# Nanobody variants against a C-type lysozyme inhibitor domain-containing protein

The target was a C-type lysozyme inhibitor domain-containing protein from Alphaproteobacteria.

Target sequence: MSGFAAVALMLGLGLPAAANAEGARIVFDCTGADGTITRFVVAPVETDATGKGPIRVIFSGKTYDGVAASNRGPFQFGTEAEHFALLIEGEADGGGLKAQLHHATATASTLTPFTCETDI

Starting nanobody, numbered sequentially: EVQLVESGGGLVRAGGSLRLSCAASLRSPSLTVVAMGWFRQDPGKEREFVAAIFRRSGRTSYPDSVKGRFTISKDNARNAVYLQMNNLKPEDTAVYYCAVFVWDIVTDETYRYWGQGTQVTVSS

The two are predicted to dock like this:
Amino acid sequence: MSGFAAVALMLGLGLPAAANAEGARIVFDCTGADGTITRFVVAPVETDATGKGPIRVIFSGKTYDGVAASNRGPFQFGTEAEHFALLIEGEADGGGLKAQLHHATATASTLTPFTCETDI
Amino acid sequence: EVQLVESGGGLVRAGGSLRLSCAASLRSPSLTVVAMGWFRQDPGKEREFVAAIFRRSGRTSYPDSVKGRFTISKDNARNAVYLQMNNLKPEDTAVYYCAVFVWDIVTDETYRYWGQGTQVTVSS
């Protein structure tokens, strides 16, 4: 009977799961075509081992509720009036990650290309 | 909390070269440089992106207007960035501004700071 080991494993208290779910932020530092440097901080709220689930995104000085499809996105976030999707499209020539930010309001929809770096 | 000191501007004939320098002084140990770059501005126009470099990876970015003629480089130990400008043209005449993008690990906030600008004049 391995009550201690079983309890720890059954509760999902293992370091990798807990660290990834709560303390494992994903930071994207992105450069736009106009030289804009924009940071997206993706903080997991209740994500699985692949990174799918509820997130918070810090962007432009605001914190948004959102959802991730994986650790590599898409990351959807925003408010009722303003929706964003950060899409990771693959590796760029010369390094970094190709990405696009979809930004939608009641009156406008734009796609802004970025080349991003991340810690993971 | 961040000071940027630019130098290296001046007057040069078309086809010539200049090297701009910019050093960032960070007054707080919580600040981390993420990227540095250069922008330029003619009077009455919007500021135009020229070059950027990420501190960690060294990856660079340029618009087509300067690609192949301008090269950005860094010195991480000095928090400095350099812009080598070759084959200068009269349309490169502008005030060139250094920019730094920093992250404050204590407050979890990001900031962009600008230098004072240095004039580059390219005569025909």

All structures and binding effects described here were computed, not measured in the laboratory.

## F54V

With F54V in CDR2, predicted recognition of the target deteriorated. Neither the starting design nor this variant docked convincingly, so no contact explained the cost of shrinking the aromatic side chain. The starting design remained the parent.

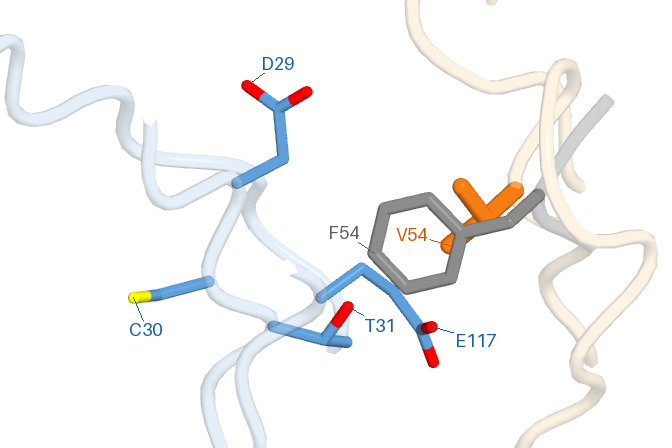
F54V near target D29, C30, T31 and E117, with the old side chain gray, the new one orange and target residues blue. Only one of the repeated predictions is pictured each time, with dashes for its possible hydrogen bonds; the discussion ignores those that don't recur across predictions.

## W103Y + D108Q

Under W103Y + D108Q, both in CDR3, the modelled interaction was favored, and a defined pose emerged. Y103 lay against target R39, while Q108 touched target I58 and formed a backbone-to-backbone hydrogen bond with target G61. A smaller ring or the removal of a negative charge could have helped. Both mutations were carried forward.

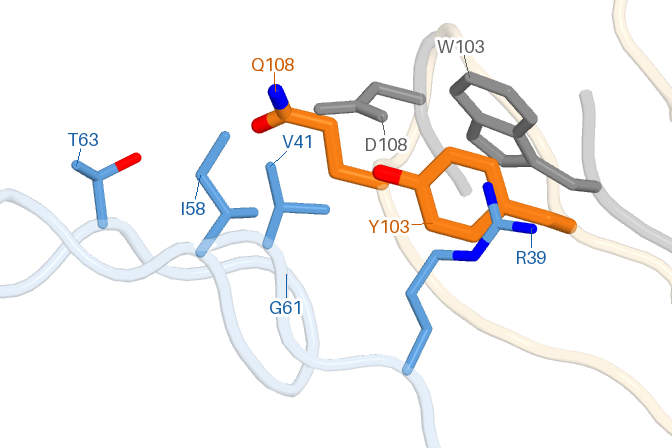
W103Y + D108Q near target R39, V41, I58, G61 and T63, with the old binder superimposed on the new pose.

## R56W + Y103I

Applied to the parent, R56W + Y103I strongly disfavored predicted binding, and no reliable pose remained. R56 in CDR2 had only grazed target T118 and D119, while Y103 had rested on target R39. Losing a cation near an acidic residue, or the ring against arginine, may have been responsible. Both mutations were dropped.

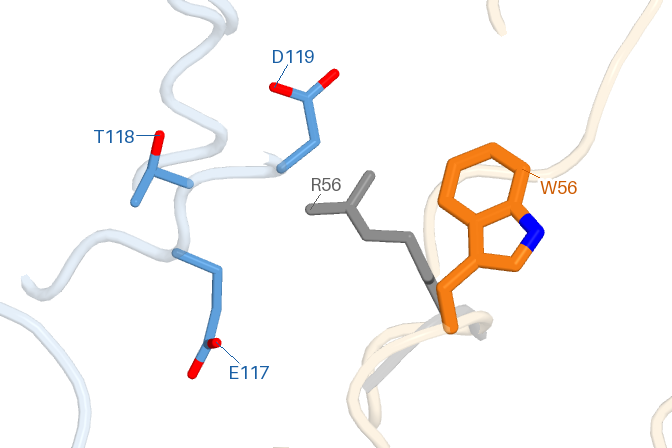
R56W near target E117, T118 and D119.

## R56L + Y103L

When R56L + Y103L was made, computed recognition fell sharply and docking again became uncertain. Leucines offered neither a charge near target D119 nor a flat face for target R39, though the two effects could not be separated. The parent was kept.

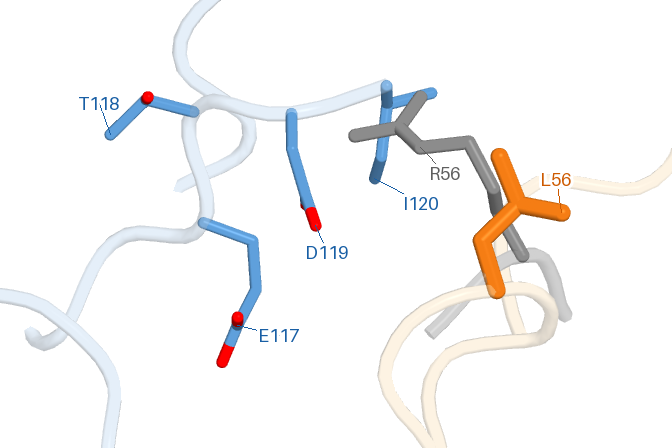
R56L near target E117, T118, D119 and I120.

## L31G

Under L31G, the predicted interaction was strongly favored. This CDR1 position made no persistent target contact as either leucine or glycine, so direct contacts did not explain the gain. Glycine may have let the loop adopt a more suitable shape. The variant became the parent.

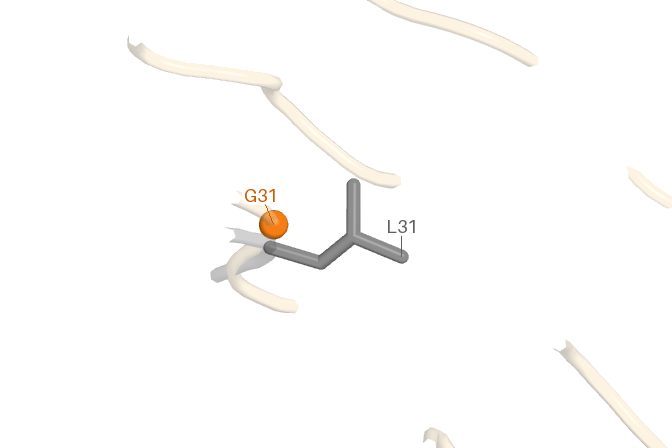
L31G, with no target residue close enough to be drawn.

## S57L

S57L in CDR2 disfavored modelled binding. Serine had hydrogen-bonded to target E117, whereas leucine leaned on it and bonded only through the backbone. Binder F54 gained contact with target C30 and binder R56 a salt bridge to target D119, but binder E109 left target G61. A hydroxyl probably suited the carboxylate better than a hydrocarbon did, and S57 stayed.

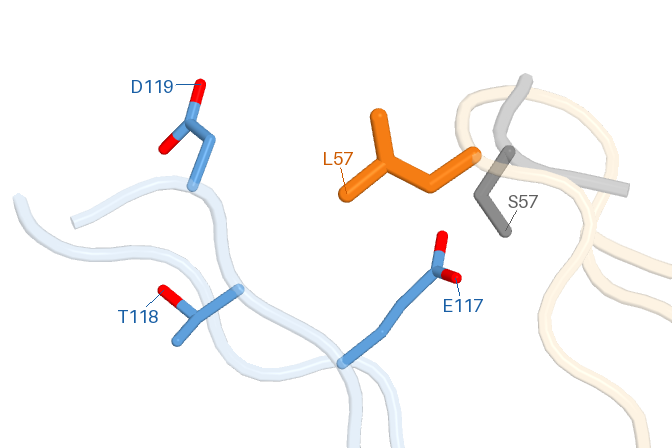
S57L near target E117, T118 and D119.

## V34P + F54L

With V34P + F54L, predicted recognition deteriorated greatly. Position 34 in CDR1 only brushed target D29 and R39 with either residue. F54 had covered target D29, I37 and E117, but leucine reached only E117. The salt bridge from binder R59 to target E117 also disappeared, as did binder E109's contact with target S60. Lost ring coverage was a plausible cause, although proline could also have strained CDR1. Neither mutation was kept.

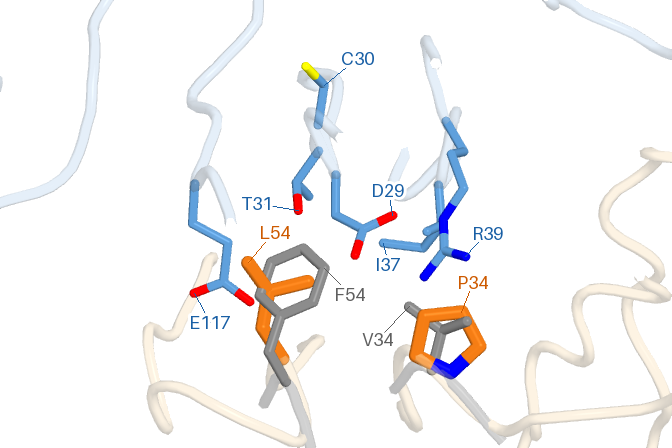
V34P + F54L near target D29, C30, T31, I37, R39 and E117.

## R59S + E109K

Under R59S + E109K, the computed interaction was favored. R59 in CDR2 had touched target T115 and formed a salt bridge with target E117, while serine instead met target G95. Binder R56 took over the salt bridge, binder S57 added a backbone hydrogen bond to E117, and binder F54 reached target C30.

K109 in CDR3 lay against target S60 and G61, as glutamate had. The gain could have come from CDR2 resettling or from reversing a charge near an acidic target. Both mutations entered the parent.

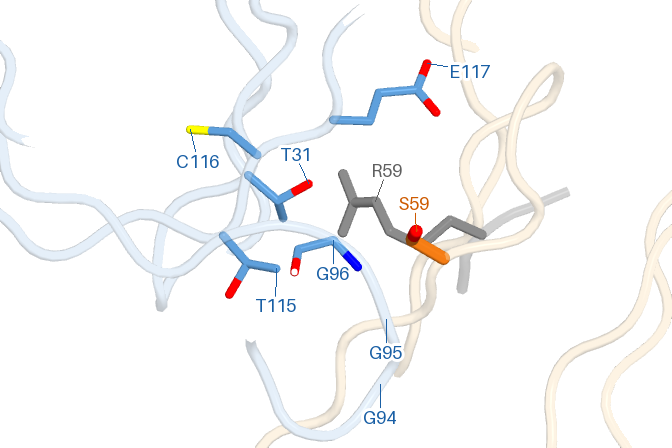
R59S near target T31, G94 to G96 and T115 to E117.

## F101L + Y103N

Applied to the parent, F101L + Y103N heavily disfavored predicted binding and left no dependable pose. These CDR3 rings had sat on target I37 and R39, respectively. The smaller replacements probably covered that strand poorly, though neither was tested alone. Both rings were retained.

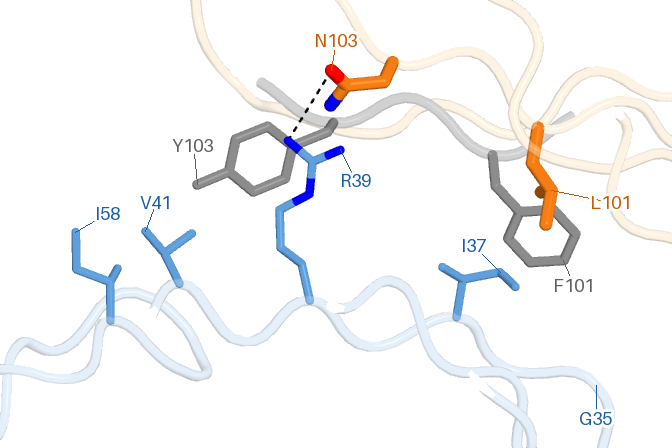
F101L + Y103N near target G35, I37, R39, V41 and I58.

## T110V

With T110V in CDR3, predicted recognition was essentially unaltered. Valine kept threonine's contact with target I37 and added target T38, while binder A35 also settled against I37. The similar shapes suggested that the hydroxyl mattered little. T110 stayed.

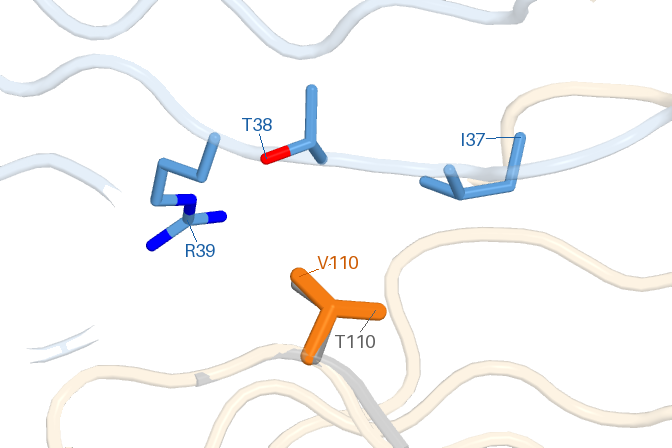
T110V near target I37, T38 and R39.

## A52Y

Under A52Y in CDR2, the modelled interaction was strongly disfavored. Alanine had only skimmed target T31, and tyrosine pressed against target T31 and G35. However, framework F49 of the binder lost target D34, and binder F54 lost target C30 and I37. The large ring apparently wedged its neighbors away from the target, and the mutation was dropped.

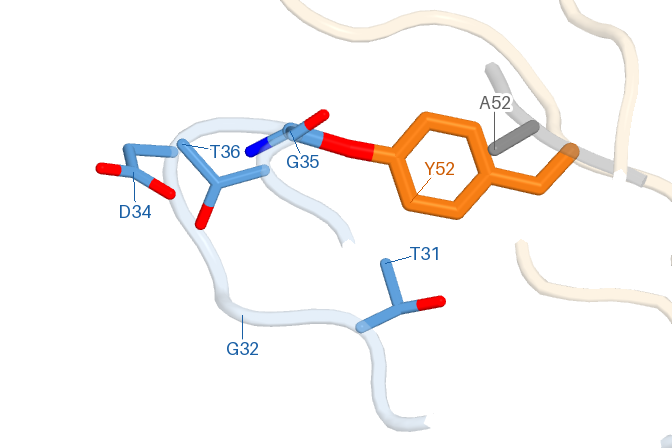
A52Y near target T31, G32, D34, G35 and T36.

## V34T + Y103W

V34T + Y103W disfavored computed binding. V34 had rested on target D29, whereas threonine only grazed target D29, I37 and R39. Tryptophan still met R39, as tyrosine had. Looser CDR1 packing or the bulkier ring could have caused the decline. The parent was unchanged.

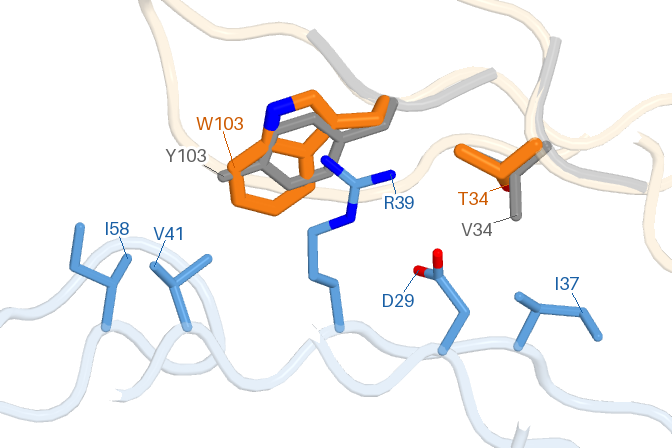
V34T + Y103W near target D29, I37, R39, V41 and I58.

## A35T + T60I

When A35T + T60I was made, predicted recognition deteriorated severely and the pose became unreliable. A35 in CDR1 had lightly touched target I37, and T60 in CDR2 had shared a backbone hydrogen bond with target G94. Added bulk at either site may have disturbed the fit, but the contacts did not settle the cause. Neither mutation was kept.

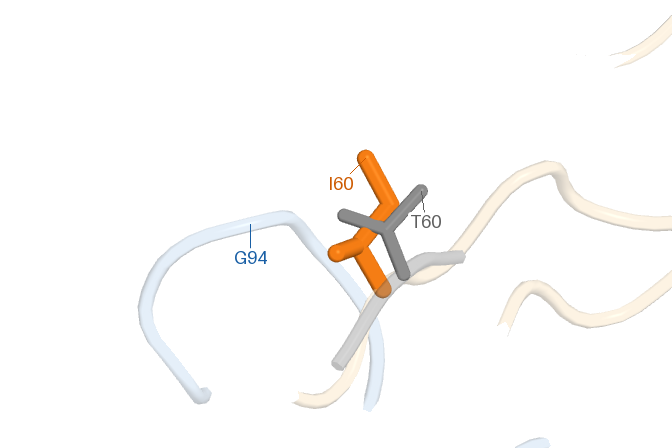
T60I near target G94.

## Y103V

Under Y103V, the predicted interaction was disfavored, although valine still touched target R39. Binder Q108 gained a hydrogen bond to R39 and contact with target V41, but lost its backbone bond to target G61. Binder K109 left target S60, while binder A35 closed on target I37. Tyrosine's ring probably both covered the arginine and helped position CDR3, and it was retained.

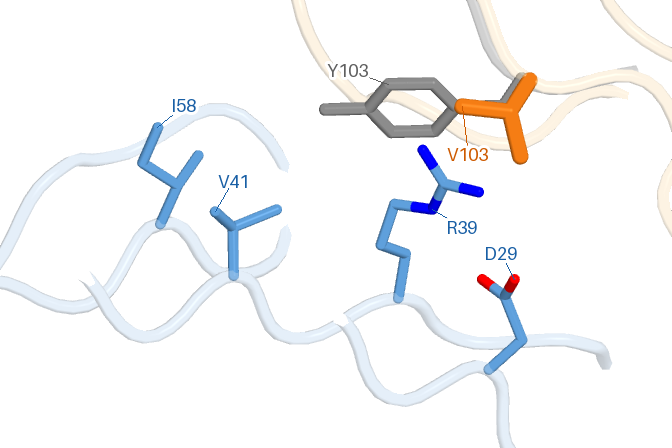
Y103V near target D29, R39, V41 and I58.

## S59I

Applied to the parent, S59I favored modelled binding. Serine had reached only target G95, whereas isoleucine spanned target G95, G96 and E117. Binder A35 gained contact with target I37, although binder T60 lost its backbone bond to target G94. A branched nonpolar side chain seemed to fill the space over the glycines better. The mutation was carried forward.

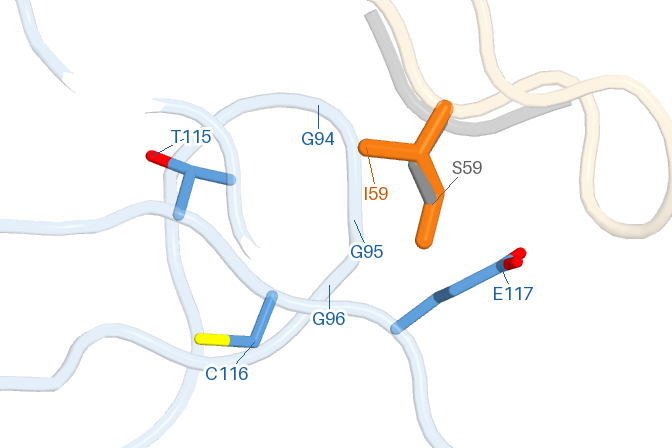
S59I near target G94 to G96 and T115 to E117.

## V34D + R56Y

With V34D + R56Y, computed recognition dropped steeply and no trustworthy pose remained. V34 had lain against target D29, where aspartate would bring like charges together. R56 had formed a salt bridge with target E117, which tyrosine could not replace, and a hydrogen bond to the backbone of target T118. Either change could have caused the loss, and both were dropped.

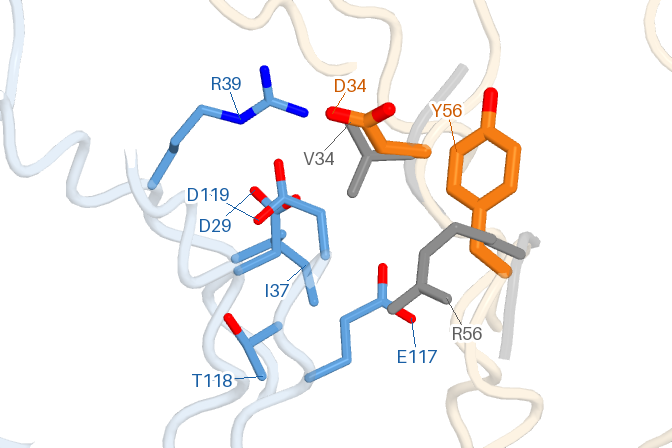
V34D + R56Y superimposed on the parent's pose, near target D29, I37, R39 and E117 to D119.

## The final design

The best design was the S59I variant, which differed from the start by L31G + R59I + W103Y + D108Q + E109K. It had a confidently modelled interface and far better predicted binding than the starting nanobody.

Final sequence: EVQLVESGGGLVRAGGSLRLSCAASLRSPSGTVVAMGWFRQDPGKEREFVAAIFRRSGITSYPDSVKGRFTISKDNARNAVYLQMNNLKPEDTAVYYCAVFVYDIVTQKTYRYWGQGTQVTVSS

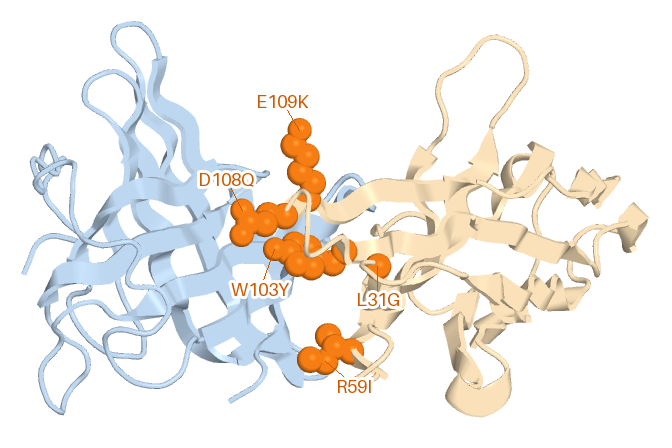
The final complex, with the target pale blue, the binder pale orange and side chains that differ from the start as orange spheres.

## What the target wanted from a binder

The predictions favored aromatic cover over the target's strands, with binder F54 across D29, C30, I37 and E117, binder F101 on I37, and binder Y103 on R39. Framework F39 and F49 of the binder extended that cover to the target's D34–G35 turn. Beside target E117, they favored a cation at binder position 56, a hydroxyl at 57, and isoleucine at 59 reaching over target G95 and G96.

Binder Q108 and K109 held the target's I58–G61 edge, though each arrived in a paired change. Glycine was preferred to leucine at binder position 31, away from the contacts, while position 110 accepted threonine or valine.

Single mutations argued against a large ring at binder position 52, leucine at 57, and valine at 54 or 103. Paired mutations suggested, less firmly, keeping binder V34, A35, R56, T60 and F101, and avoiding a negative charge opposite target D29.